Q: The target is the bacterial putative integrase/recombinase y4qK.

Target sequence: MGRLFGSLFHQTEELVMTPLRQRMSEDMQVRNFSLNTQLSYLRQVSLFARHFGKAPDLLGREDIRTYQVYLANEKKLAPNSIHIAIAALRFFFSVTLERDWVPAEVLPLPKKPQKLPIILSPDEVQHFLGCVLDLKHHAILTTCYAAGLRISEAVQLKPTDIDSQRMVVRVEQGKGQKDRYVMLSPKLLEILRDYWRMPRPKEWLFPGDRAGHPITRDAVGQACAKAHDLSRLSKPVTPHSLRHAFAVHLLEAGADVRTIQLLLGHRSLATTAHYLRIATNKVCATSSPFELLPRPAPTPPPAKPEYF

Starting minibinder: MLTKEERRERRRELLFEEFLPKYEELQEKLKEAKKKGESSKSIEKIKNKLRQVIVEFIEAWDKMDEED

A: Every structure and binding outcome here is a computational prediction, not an assay result.

Q: The starting binder is our baseline. In its second helix, Glu56 has no lasting target contact, while Ile58 rests against target His244 and Ala247. How would Glu56Arg/Ile58Val change engagement?

A: It strengthens predicted engagement, and this variant becomes the baseline. Arg56 reaches target Pro117, and Val58 trades Ala247 for Leu264. Longer reach or a better nonpolar fit could each be responsible.

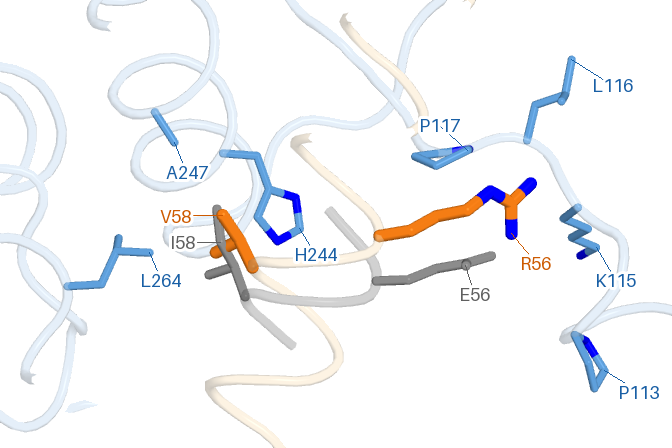
Glu56Arg/Ile58Val near target Pro117, His244 and Leu264, with old side chains gray, new ones orange and target residues blue. Each close-up shows one of several predicted models, with close polar atoms joined by dashes; the text goes by what most predictions agree on, which may be fewer bonds.

Q: First-helix Phe16 lies against target Arg258 and Gln261, and second-helix Val55 against Pro117, Ile119 and His244. Suppose Phe16Leu/Val55Ile were present. Would the binder be poorer?

A: Yes, it is predicted to be far poorer. The binder shifts, Leu16 keeps only Gln261, and Ile55 retains valine's partners. Lost aromatic surface or crowding at 55 may be to blame.

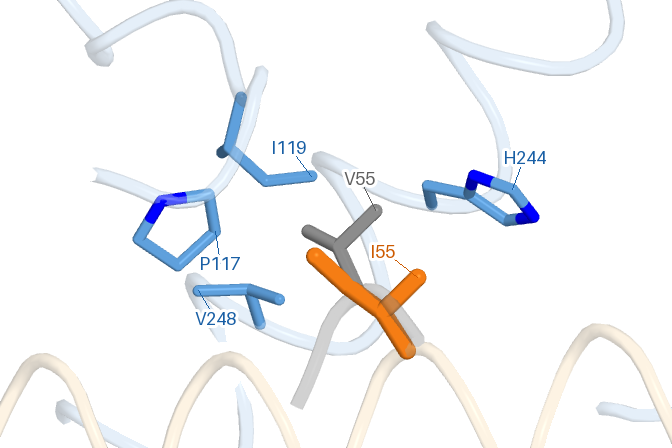
Val55Ile beside target Pro117, Ile119 and His244.

Q: In the first helix, Arg8 sits near the similarly charged target Arg267, and Tyr23 covers target Leu251 and Val257. Does Arg8Leu/Tyr23Ala outperform the baseline?

A: No, it underperforms in the prediction. The binder repositions, Leu8 finds no partner, and Ala23 only grazes Val257. Uncovering that hydrophobic patch probably outweighs any relief from repulsion.

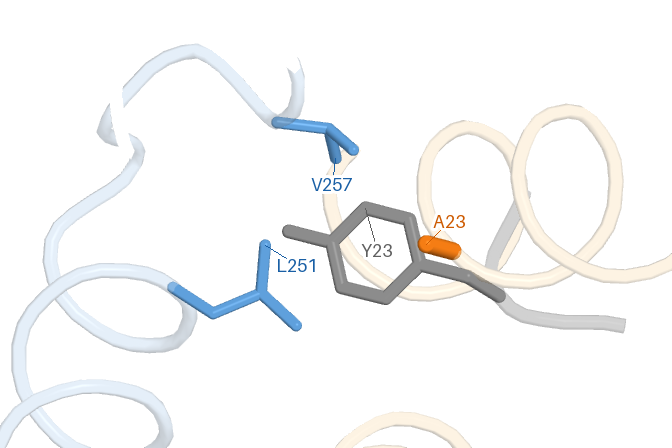
Tyr23Ala beside target Leu251 and Val257.

Q: Arg56 touches target Pro117, while second-helix Trp61 spans target Gln261, Leu264, Gly265 and His266. Would Arg56Met/Trp61Asp help or hurt?

A: It is predicted to hurt badly, and no reliable binding arrangement emerges. A short, negative aspartate plausibly cannot reach across the surface tryptophan covers, though Met56 may contribute.

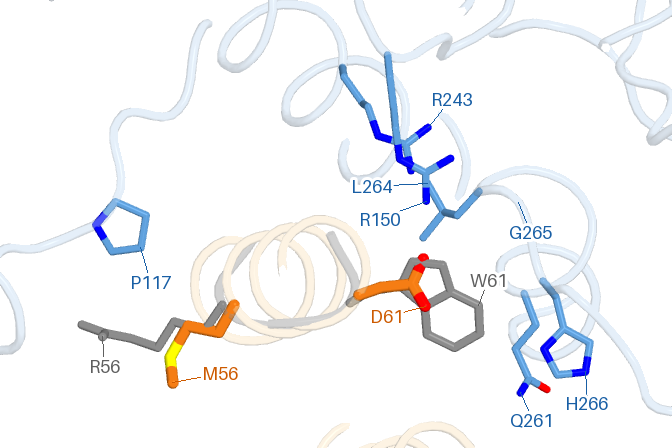
Arg56Met/Trp61Asp overlaid on the baseline's pose, near target Pro117, Leu264 and His266.

Q: Next to Arg56 and its contact with target Pro117, binder Phe57 leans on target Leu264. Does Arg56Lys/Phe57Leu make a weaker binder?

A: Yes, computed binding is much weaker. The binder moves, and neither new residue holds a target contact. Both substitutions look conservative, but the smaller side chains may fall short of their partners.

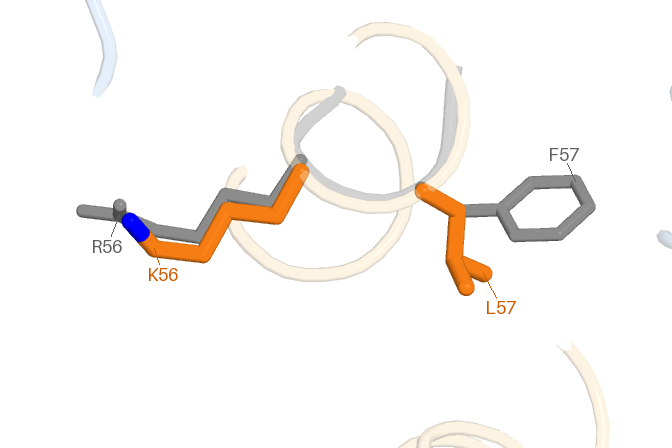
Arg56Lys/Phe57Leu with the old binder overlaid on the new pose, and no target residue close enough to draw.

Q: In the first helix, Glu5 brushes target Gln177, and Phe19 sits on target Val257. Does Glu5Lys/Phe19Met leave the target bound more firmly?

A: No, less firmly, as modelled. Lys5 hydrogen-bonds to the backbone of target Gly176 and Met19 still meets Val257, but binder Leu20 loses its hold there. Flexible methionine may support this hydrophobic cluster less well than a ring.

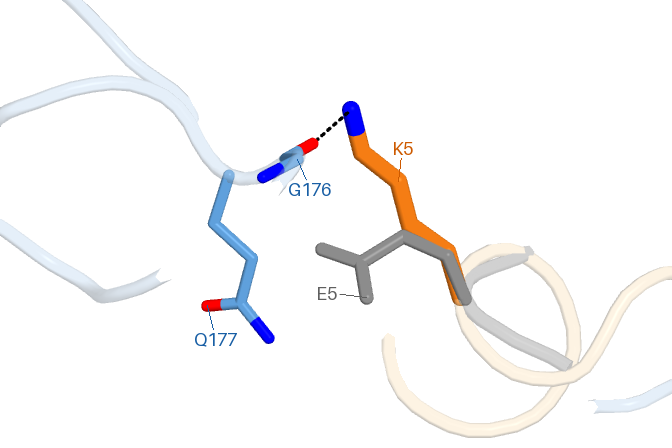
Glu5Lys near target Gly176 and Gln177, with the old binder overlaid on the new pose.

Q: First-helix Glu13 has no regular partner, and Val55 nestles among target Pro117, Ile119 and His244. How would Glu13Leu/Val55Ala change engagement?

A: It weakens predicted engagement. Leu13 only skims target Gln261, and Ala55 no longer reaches His244. Alanine probably underfills the space valine occupies.

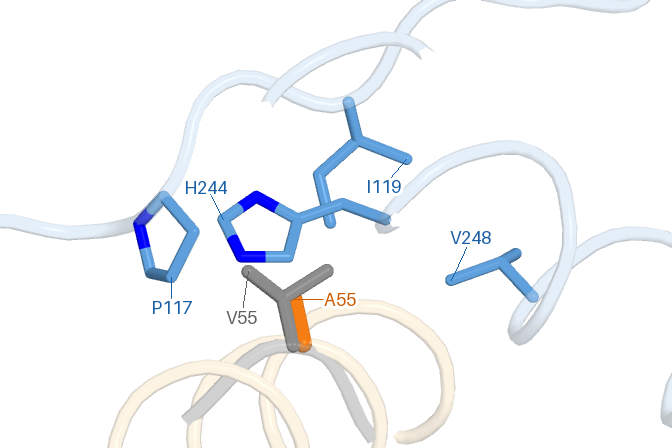
Val55Ala among target Pro117, Ile119 and His244.

Q: Glu5 brushes target Gln177, while first-helix Glu9 hydrogen-bonds to target His266 and touches Ser268 and Leu269. With Glu5Asp/Glu9Gln, would the binder be poorer?

A: No, it is expected to be about as good, so the baseline stays. Gln9 just grazes His266, while Asp5 picks up Leu269. These contacts may be peripheral, or the changes may cancel.

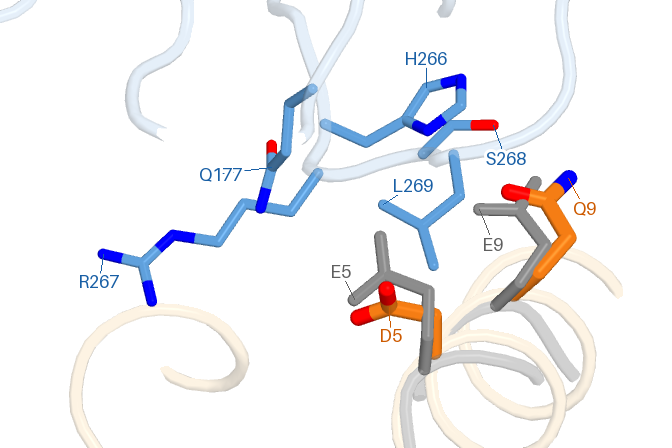
Glu5Asp/Glu9Gln near target Gln177, His266 and Leu269.

Q: In the first helix, Arg12 lies near target Arg150, and Pro21 has no stable target contact. Does Arg12Lys/Pro21Arg outperform the baseline?

A: Yes, it is predicted to outperform, and both mutations carry forward. Lys12 hydrogen-bonds to the backbone of target Gly265, and the close approach of positive charges disappears. Arg21 finds no partner, but replacing proline may steady the helix, so either mutation could matter.

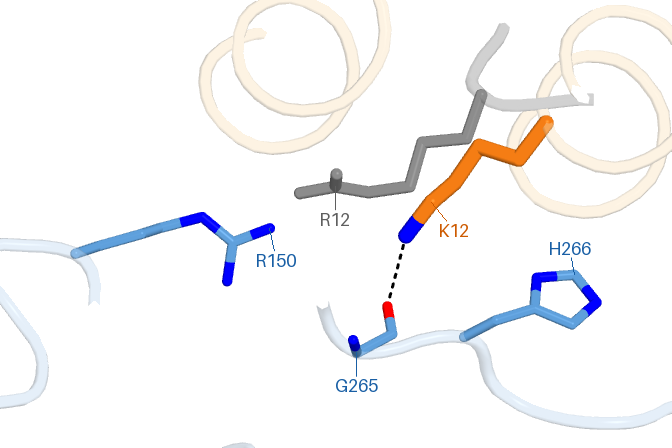
Arg12Lys near target Arg150, Gly265 and His266.

Q: Phe16 touches target Arg258 and Gln261. Trp61 covers target Gln261 and Leu264 through His266, hydrogen-bonding to Leu264's backbone. Would Phe16Trp/Trp61Arg help or hurt?

A: It helps predicted binding, giving a new baseline. As the binder shifts, Trp16 adds target Val257 and Ile260, while Arg61 lies against His266 and hydrogen-bonds to Arg267's backbone. Binder Phe57 leaves target Leu264. The larger ring likely buries more surface, and arginine has the reach aspartate lacks, but their contributions cannot be separated.

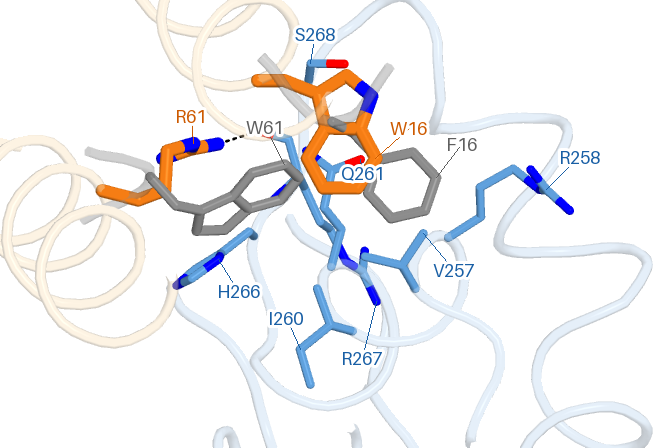
Phe16Trp/Trp61Arg near target Val257, Ile260, His266 and Arg267.

Q: First-helix Glu6 has no lasting contact. Second-helix Asp62 forms salt bridges with target Arg150 and Arg243 and hydrogen-bonds to His266. Does Glu6Asp/Asp62Met make a weaker binder?

A: Yes, far weaker in the prediction, with no dependable placement on the target. Uncharged methionine cannot pair with those arginines, which is the likelier cause.

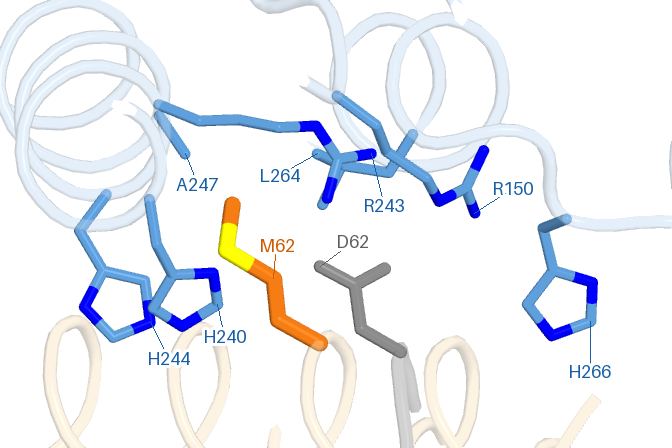
Asp62Met near target Arg150, Arg243 and His266.

Q: First-helix Arg10 has no consistent partner. Second-helix Arg51 lies along target Ile119 and Val248 and forms a salt bridge with Glu252. Does Arg10Lys/Arg51Leu bind more firmly?

A: No, predicted binding is less firm. Lys10 stays unengaged, and Leu51 touches target Pro117, Ile119 and Val248 but loses Glu252. This site seems to favor arginine's combination of a nonpolar stem and a charged tip.

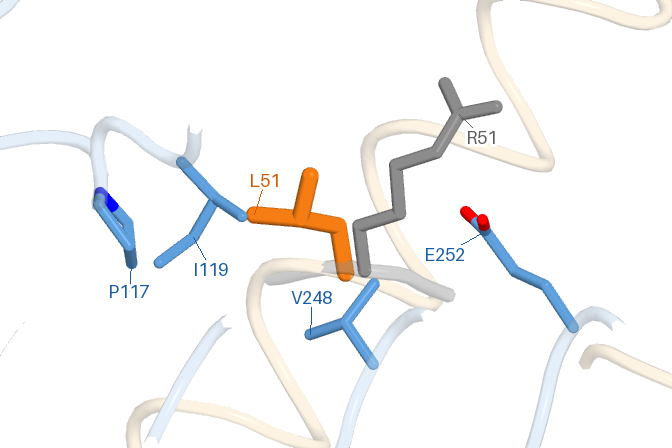
Arg51Leu beside target Ile119, Val248 and Glu252.

Q: Arg10 is still unengaged, and second-helix Ile54 fits against target Ala247, Val248 and Leu251. How would Arg10Met/Ile54Phe change engagement?

A: It weakens modelled engagement. Met10 finds no partner, Phe54 swaps Val248 for target Ile260, and binder Lys12 loses its current contacts with target Arg267 and Ser268. The ring may be too bulky here.

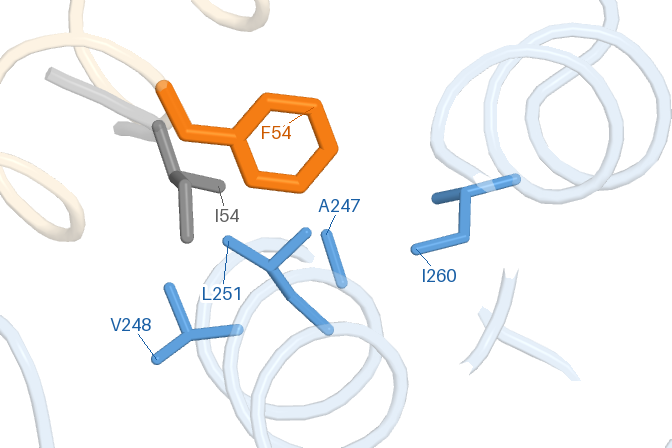
Ile54Phe among target Ala247, Val248, Leu251 and Ile260.

Q: Arg8 now has no firm contact, while Glu9 touches target Ser268 and Leu269 and hydrogen-bonds to the latter's backbone. Suppose Arg8Glu/Glu9Ser were present. Would the binder be poorer?

A: No, it is predicted to be about as good, and the baseline stands. Glu8 stays free, and despite a shift, Ser9 keeps the hydrogen bond. Position 9 apparently needs no charge.

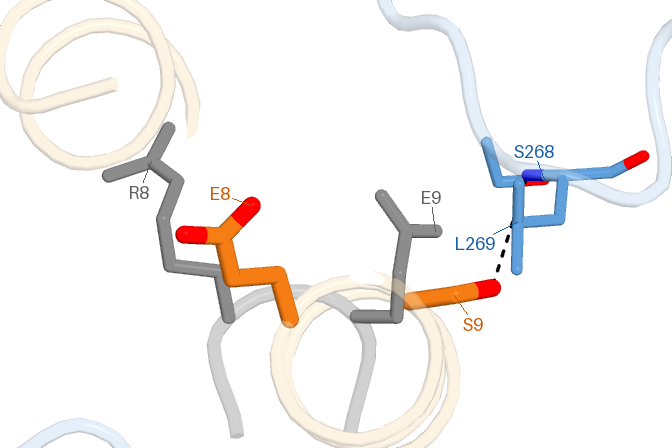
Arg8Glu/Glu9Ser near target Ser268 and Leu269.

Q: Met1, at the binder's tip, has no stable contact. Arg56 touches target Pro117 and now hydrogen-bonds to Gln114 and Lys115's backbone. Does Met1Ser/Arg56Leu outperform the baseline?

A: No, they are computed to perform alike, so the baseline remains. The binder shifts, Ser1 stays free, and Leu56 settles against target Pro113 and Pro117. Nonpolar contact may compensate for the hydrogen bonds, although that leaves the earlier losses in the Met56 and Lys56 variants unexplained by this position.

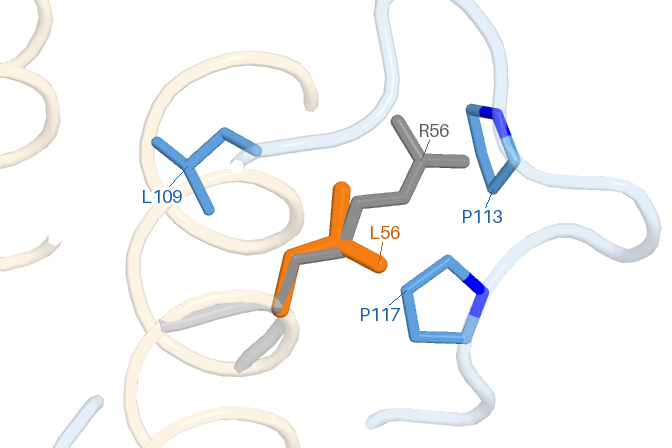
Arg56Leu near target Pro113 and Pro117, with the old binder overlaid on the new pose.

Q: Val58 sits against target His244 and Leu264, and second-helix Asp65 forms a salt bridge with target Arg150. Would Val58Glu/Asp65Leu help or hurt?

A: It is predicted to hurt severely, leaving no trustworthy pose. The variant puts charge into a largely nonpolar contact and removes it beside an arginine; either could be costly.

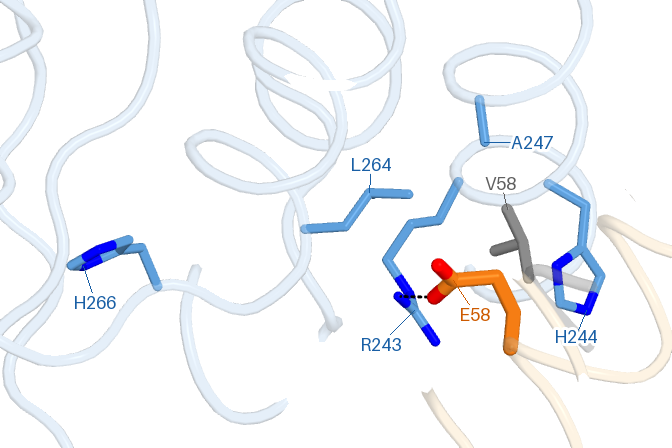
Val58Glu near target His244, Ala247 and Leu264.

Q: First-helix Leu20 grazes target Val257, and Asp62 pairs with target Arg150, Arg243 and His266. Does Leu20Ile/Asp62Glu make a weaker binder?

A: Yes, predicted binding is weaker. Ile20 sits closer to Val257 and Glu62 keeps aspartate's partners, but binder Trp16 loses Val257 and Arg56 loses target Pro117. The longer acid or the differently branched isoleucine may displace other contacts.

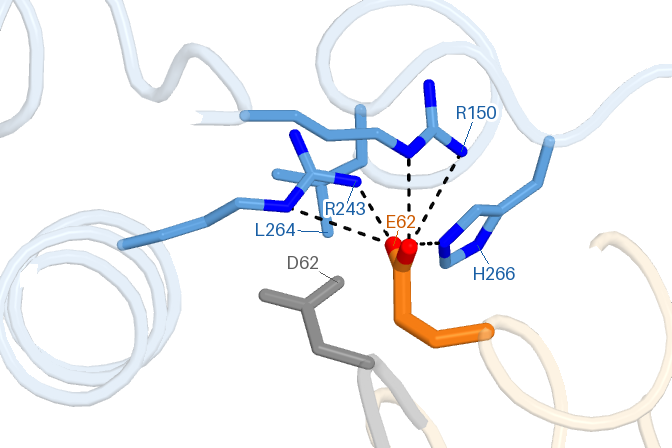
Asp62Glu near target Arg150, Arg243 and His266.

Q: Which design is best overall?

A: The one combining Arg12Lys/Phe16Trp/Pro21Arg/Glu56Arg/Ile58Val/Trp61Arg. It is predicted to bind far better than the starting binder, with a confidently modelled interface.

Final sequence: MLTKEERRERRKELLWEEFLRKYEELQEKLKEAKKKGESSKSIEKIKNKLRQVIVRFVEARDKMDEED

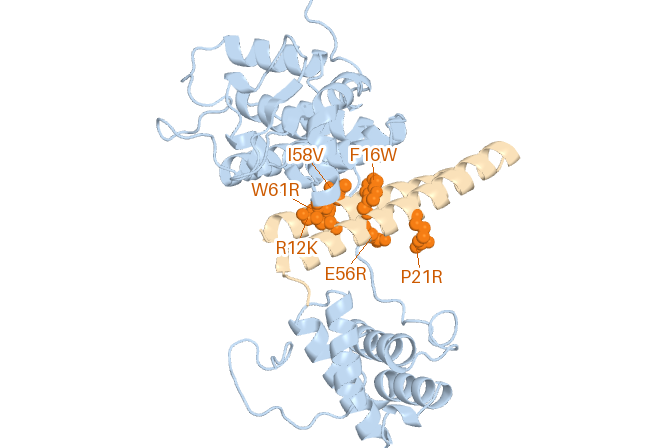
The final complex, with the target pale blue, the binder pale orange and side chains that differ from the start as orange spheres.

Q: What does this target want from a binder?

A: Mutations come in pairs, so single-position preferences are inferences. On the binder's second helix, the predictions favor compact hydrophobic residues, Ile54, Val55 and Val58, against target Ile119, His244, Ala247, Val248, Leu251 and Leu264. Complementary charges flank them: Asp62 and Asp65 for target Arg150, with Asp62 also reaching Arg243, and Arg51 for target Glu252. On the first helix, they favor aromatics at 16, 19 and 23 around target Val257.

Binder Lys12 and Arg61 suit the backbone of the target loop around Arg267, while position 56 accepts arginine or leucine against target Pro117. Binder positions 1, 8 and 9 appear tolerant.

The predictions argue against shrinking the first-helix aromatics or Phe57, enlarging Ile54, resizing Val55, placing acids at 58 or 61, and removing the salt bridges. Even keeping the charge at 62 with a longer side chain may carry a cost.